Designing a Minibinder for a Streptomyces Acyl Carrier Protein

How does a small helical protein grip a surface that is partly greasy, partly polar and dotted with charge? The site on this Streptomyces acyl carrier protein spans helix and loop, mixing alanines, serines and larger nonpolar residues with several acids and a lysine. A binder must cover nonpolar surface while compensating for the water it strips from polar groups.

Target sequence: MTKGQPGGSSGRAAGEEQGTMAGAVYEKLVKILDETFGVEVEMIRAEATLSALELDSLAVAELAAMVQDEFGIKMSSADVGKGSTLAEVAAVIDAKMMSVAVAGS

Starting binder, 75 residues: KRKSYYEYFSEMLEKILRLFKLLEEVLGKDFIEEAYEEFMEYFEEAENEEERERIFEYYYPRYKELFLKRWFRRR

In silico complex, binder last:
Amino acid sequence: MTKGQPGGSSGRAAGEEQGTMAGAVYEKLVKILDETFGVEVEMIRAEATLSALELDSLAVAELAAMVQDEFGIKMSSADVGKGSTLAEVAAVIDAKMMSVAVAGS
Amino acid sequence: KRKSYYEYFSEMLEKILRLFKLLEEVLGKDFIEEAYEEFMEYFEEAENEEERERIFEYYYPRYKELFLKRWFRRR
Repeated sequence: MTKGQPGGSSGRAAGEEQGTMAGAVYEKLVKILDETFGVEVEMIRAEATLSALELDSLAVAELAAMVQDEFGIKMSSADVGKGSTLAEVAAVIDAKMMSVAVAGS
Repeated sequence: KRKSYYEYFSEMLEKILRLFKLLEEVLGKDFIEEAYEEFMEYFEEAENEEERERIFEYYYPRYKELFLKRWFRRR
């Protein structure tokens, strides 16, 4: 029929939302790298280091600040540096988010 | 008018050191120490005074904008 249909129900069966926290964190990290830092999407891989994506130390500091804002966590240079891979950064973010939730007990 | 190399170099260094101290308050000392070291490598590796000025004029406003952005967010 006619329309760019808003059929939210028809798309439900396939591609269920990824239930992992790390997956959602990683996707957000990719968007920041693409949109704010202009990193070519083809270069963005879990095993790529921030230096391989051509982020300098100031860019890493800015990335850390944006991560702190986005996820409500604290980041230090022990948590992220030019040698960190995107997978490592995502894992650190996820671990810190879980620590914040547990610390309330 | 006969400004020496040391006086000119000193002025740029004073500005960048002050700004990096301000950045430490909003981004953390460890991150800023790394950024400072990178900046100083570019600054010292410059082939002449004009290139050093160009490096300073490119990076200093960028660092200043980052400080202001973070400072107002910390409220």

All structures and changes in binding here come from computation, not measurement. Each mutant is made from, and compared with, the best design so far.

1. Problem: Binder F31, in helix 2, rests against target A61, A64, M75, S76, S77 and V80. Is F31A predicted to reduce affinity? Solution: Yes, affinity seems to decrease. The mutant cannot be placed reliably on the target. A methyl group probably leaves empty much of the space that the ring fills.

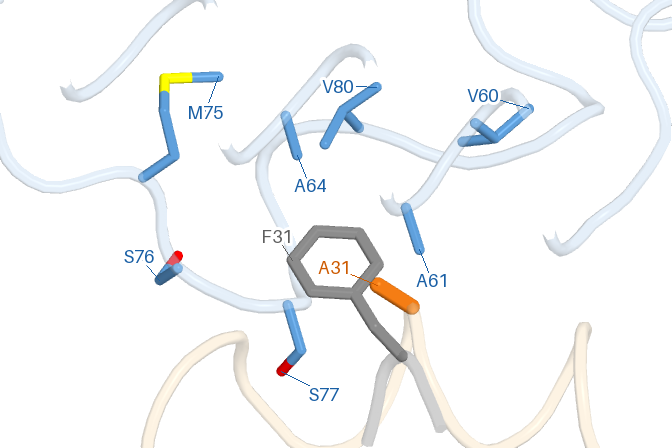
F31A beside target A61, A64, M75 and V80, with the old side chain gray, the new one orange and target residues blue. In every panel, a dashed line is a polar contact in that particular model; only those that persist from model to model count as bonds in the text.

2. Problem: Binder E38, in helix 2, hydrogen-bonds to target S57 and forms a salt bridge with K82, but lies near the like-charged D56. Good or bad for predicted binding: E38R? Solution: Bad. No dependable binding arrangement emerges. Arginine might suit target D56, but facing K82 with another positive charge plausibly costs more.

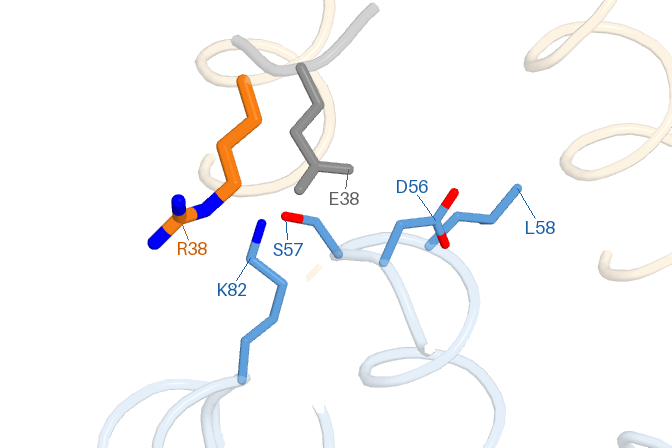
E38R with target D56, S57, L58 and K82.

3. Problem: Binder F31 lies between the target's helical alanines and the loop bearing M75 and V80. Does F31R give better predicted affinity than the best design so far? Solution: No, poorer affinity, and the complex is modelled without confidence. Arginine is large, but its charge is probably costly to bury in this largely nonpolar spot.

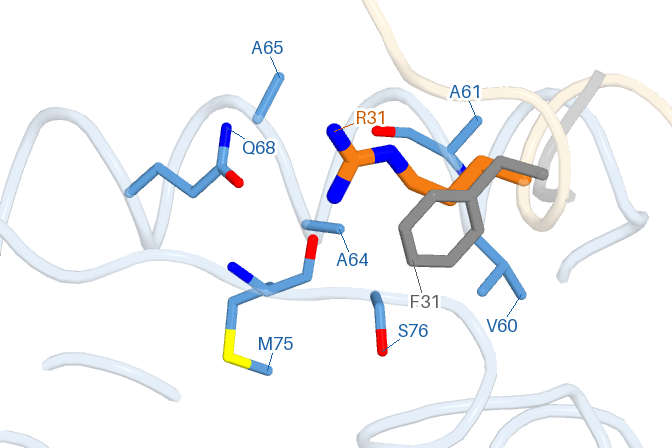
F31R, laid onto the earlier design's pose, near target V60, A61, A64 and M75.

4. Problem: Binder L27, in helix 1, only grazes target A61 and A65. How does L27F stack up against the best design so far on predicted binding? Solution: Far ahead, and it is carried forward. F27 sits firmly against target A61, E62 and A65. The small alanines likely leave room for a broad ring to cover surface that leucine hardly reaches.

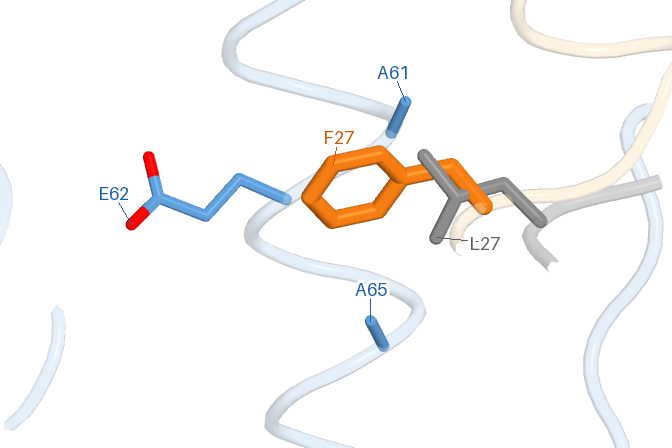
L27F with target A61, E62 and A65.

5. Problem: In binder helix 3, E49 has no steady target contact, while R70 leans on target A65 and forms a salt bridge with D69. Can you tell whether predicted binding gets worse or better with E49D/R70Q? Solution: Much worse, most likely. Binder D49 stays off the interface and Q70 merely brushes A65 and D69, although binder R73 gains contact with target M66. The lost salt bridge is the likeliest cause, but the substitutions are not separated.

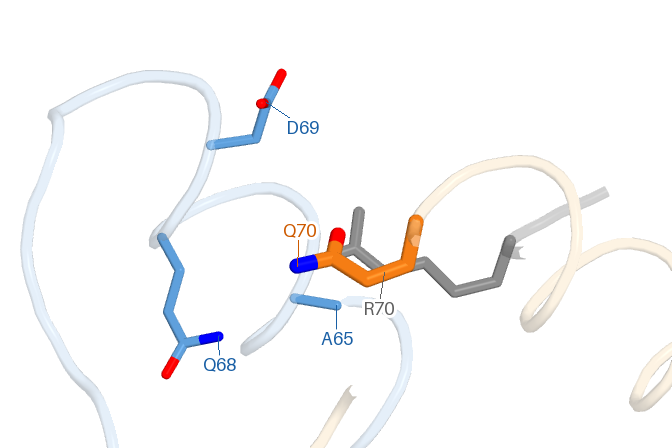
R70Q with target A65, Q68 and D69.

6. Problem: Binder D30 hydrogen-bonds to target S77, including its backbone, and binder F31 fills the neighboring space by target M75 and V80. Is D30H/F31M predicted to reduce affinity? Solution: Yes, affinity seems to fall sharply, and no trustworthy placement is found. Histidine may disrupt the hydrogen bonds, and flexible methionine may be a poor stand-in for a flat ring; either could be responsible.

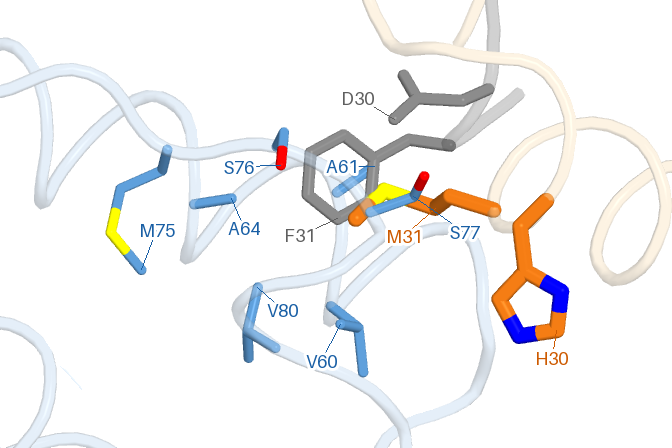
D30H/F31M with target residues including A61, M75, S77 and V80.

7. Problem: Binder L23, in helix 1, makes only glancing contact with target L58. Good or bad for predicted binding: L23R? Solution: Very bad. The binder's position on the target becomes uncertain. So light a contact hardly explains this, though a charge here could disturb both the nonpolar surroundings of target L58 and the binder's own core.

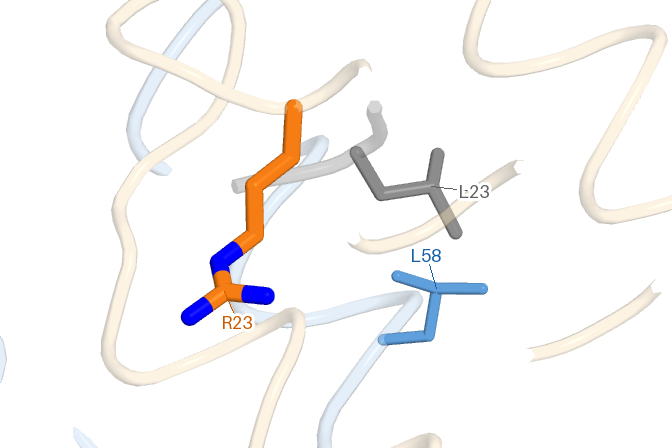
L23R, laid onto the earlier design's pose, with target L58.

8. Problem: Binder Y5, in helix 1, makes no lasting target contact, whereas binder R70 touches target A65 and pairs with D69. Does Y5F/R70Q give better predicted affinity than the best design so far? Solution: No, far poorer affinity. The binder docks differently, and neither F5 nor Q70 holds a contact. R70Q is shared with mutant 5, which suggests that the arginine's charge matters, although it is never changed alone.

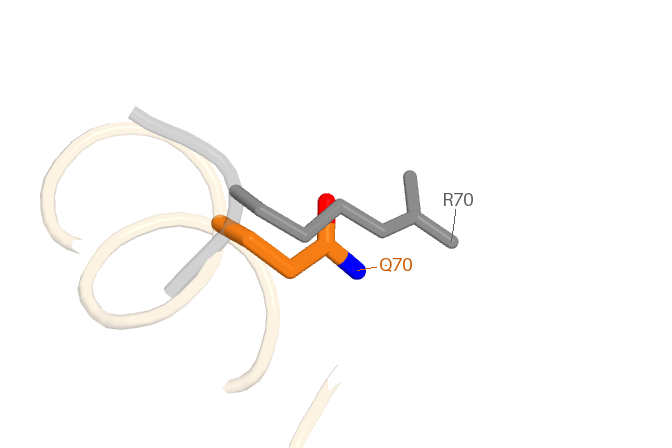
R70Q, with the old binder laid onto the new pose and no target residue close enough to draw.

9. Problem: Binder N48, in a loop, has no steady target contact, and binder L66, in helix 3, lies against target L58 and E62. How does N48S/L66I stack up against the best design so far on predicted binding? Solution: Ahead of it, and both substitutions are kept. S48 remains off the interface and I66 keeps the same partners. Elsewhere, binder Y63 gains a hydrogen bond to target D56, and binder E38 nestles against target K82. A subtle reseating may explain the gain, which cannot be assigned to either substitution.

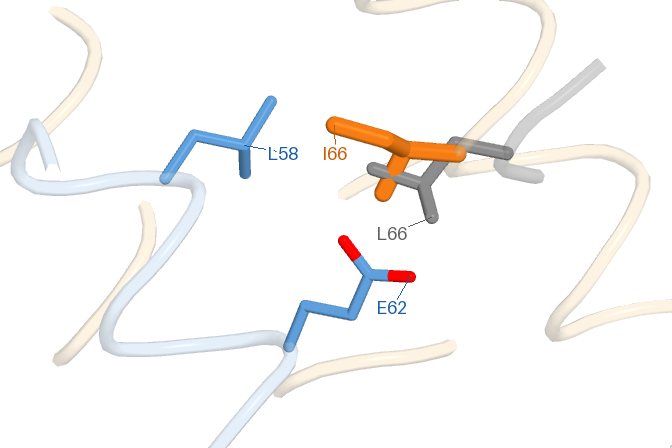
L66I with target L58 and E62.

10. Problem: Binder E34, in helix 2, just skims target S57. Can you tell whether predicted binding gets worse or better with E34I? Solution: Much better, most likely, and I34 is carried forward. It touches target S57 and S77 only lightly, so contacts do not explain the gain. Removing a negative charge near an acidic site may help.

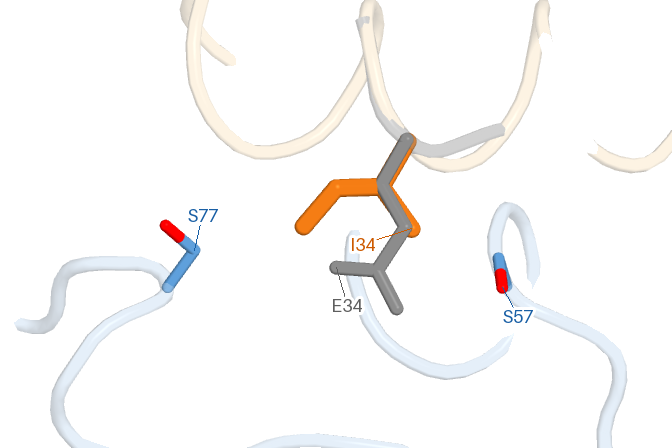
E34I with target S57 and S77.

11. Problem: Binder F31 still spans target A61, A64, M75, S76, S77 and V80. Is F31P predicted to reduce affinity? Solution: Yes, affinity seems to decrease greatly. P31 no longer reaches M75 or V80, and the binder shifts. Its K29 backbone now hydrogen-bonds to target S77 and its I32 meets A61, but its L23 leaves target L58 and its F27 leaves A61 and E62. Like the other replacements, proline probably cannot fill the ring's space properly, and it may also distort helix 2.

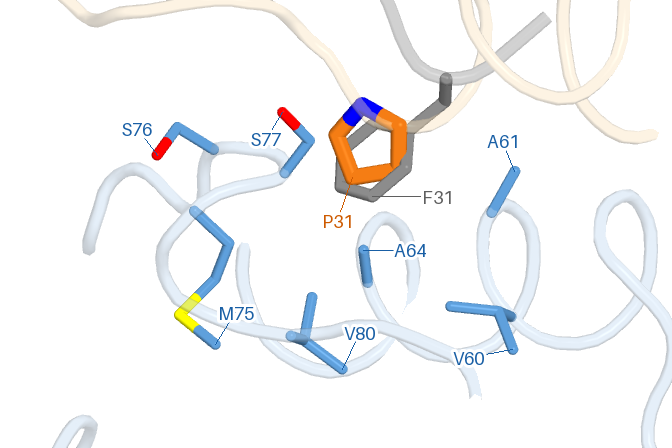
F31P with target residues including A61, A64, M75 and V80.

12. Problem: Binder I66 sits against target L58 and E62. Good or bad for predicted binding: I66V? Solution: Neither good nor bad, so I66 stays. Valine reaches the same partners, suggesting that isoleucine's extra carbon adds little.

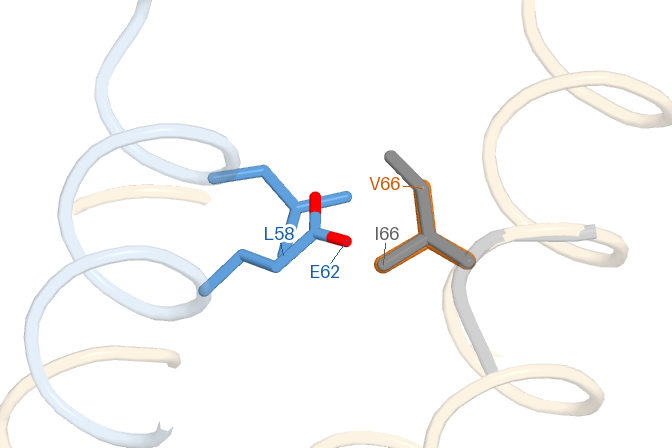
I66V with target L58 and E62.

13. Problem: Binder E38 hydrogen-bonds to target S57 and pairs with K82, with the acidic D56 close by. Does E38Q give better predicted affinity than the best design so far? Solution: No, much poorer affinity. Q38 keeps the hydrogen bonds and removes the like-charge pairing, but loses the salt bridge and the snug fit against S57 and K82. Together with E38R, this implies that attraction to K82 outweighs repulsion from D56.

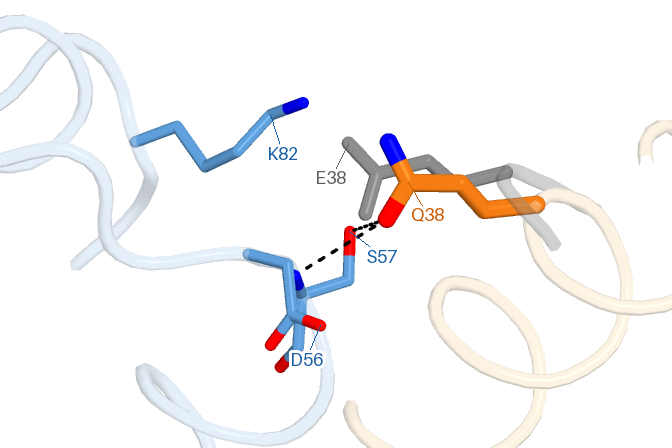
E38Q with target D56, S57 and K82.

14. Problem: Binder F27 covers target A61, E62 and A65. How does F27H stack up against the best design so far on predicted binding? Solution: Far behind it. H27 keeps A61 and hydrogen-bonds to E62 but loses A65, and binder Y63 loses its hydrogen bond to target D56. As with leucine, the smaller side chain covers less surface, and the new polar bond apparently cannot compensate.

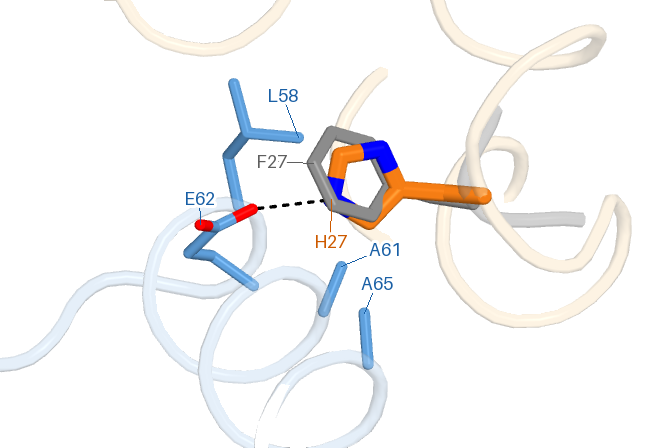
F27H with target L58, A61, E62 and A65.

15. Problem: Binder K15, in helix 1, has no regular partner on the target. Can you tell whether predicted binding gets worse or better with K15Q? Solution: Most likely neither, and K15 is retained. Q15 also stays clear of the target, which probably explains the indifference.

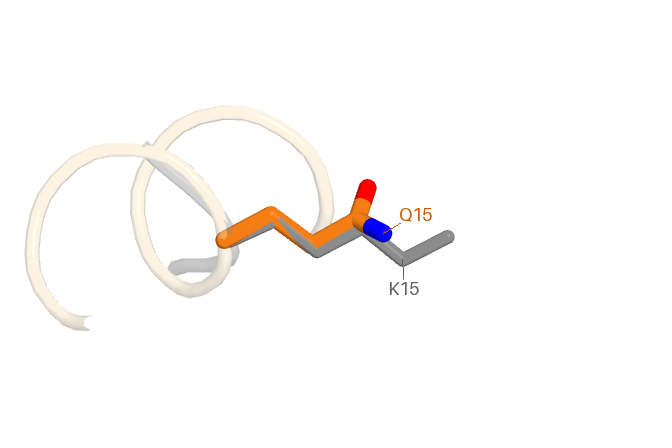
K15Q, with no target residue close enough to draw.

16. Problem: Binder F27 lies over target A61, E62 and A65, and binder D30 hydrogen-bonds to target S77. Is F27L/D30P predicted to reduce affinity? Solution: Yes, affinity seems to drop steeply. L27 keeps only A61, and P30 scarcely meets S77, with the hydrogen bonds gone. Undoing the gain of mutant 4 probably contributes, so the separate cost of D30P is unknown.

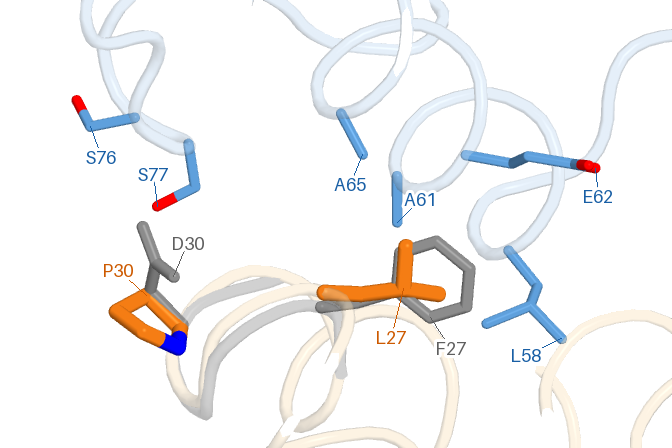
F27L/D30P with target residues including A61, E62, A65 and S77.

17. Problem: Binder A35, in helix 2, tucks against target S57 and L58, while binder Y63, in helix 3, contacts L58 and hydrogen-bonds to D56. Good or bad for predicted binding: A35S/Y63K? Solution: Very bad, with no convincing model of the complex. Both substitutions bring more polar groups toward the greasy target L58, a plausible cause, but their shares cannot be separated.

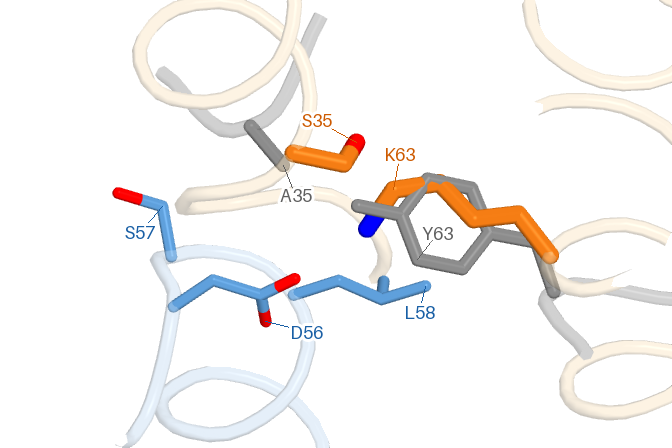
A35S/Y63K, laid onto the earlier design's pose, with target D56, S57 and L58.

The best design overall is mutant 10, which carries L27F/E34I/N48S/L66I. It is predicted to bind far better than the starting binder, and its interface is modelled with confidence.

Final binder sequence: KRKSYYEYFSEMLEKILRLFKLLEEVFGKDFIEIAYEEFMEYFEEAESEEERERIFEYYYPRYKEIFLKRWFRRR

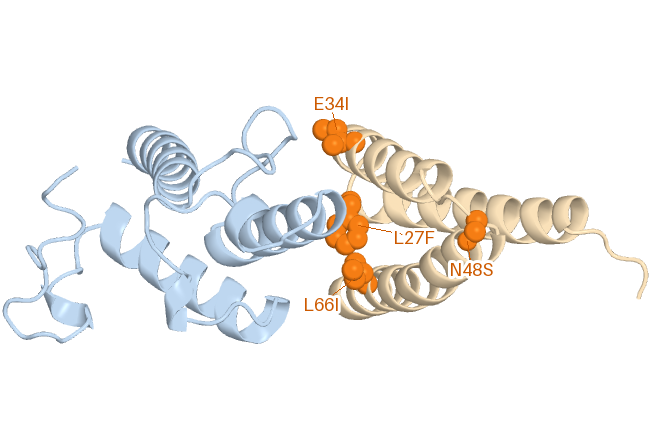
The final complex, with the target pale blue, the binder pale orange and side chains that differ from the start as orange spheres.

What does this target want from a binder? The predictions favor a nonpolar center built on two phenylalanines: binder F31 reaching from target A61 and A64 to M75 and V80, and binder F27 over target A61, E62 and A65. Around target L58, they favor the largely nonpolar cover of binder L23, A35, Y63 and I66, with valine serving about equally at 66. At binder position 34, isoleucine is preferred to glutamate, for reasons that remain unclear.

At the rim, the predictions favor matched polar partners, most clearly an acid at binder position 38 for target S57 and K82. They also point to binder R70 for target D69, D30 for target S77 and Y63 for target D56, though these three are changed only alongside other residues. They disfavor smaller or more polar side chains at binder positions 27 and 31, a positive charge at 23 or 31, proline at 31, and neutralizing or reversing the charge at 38.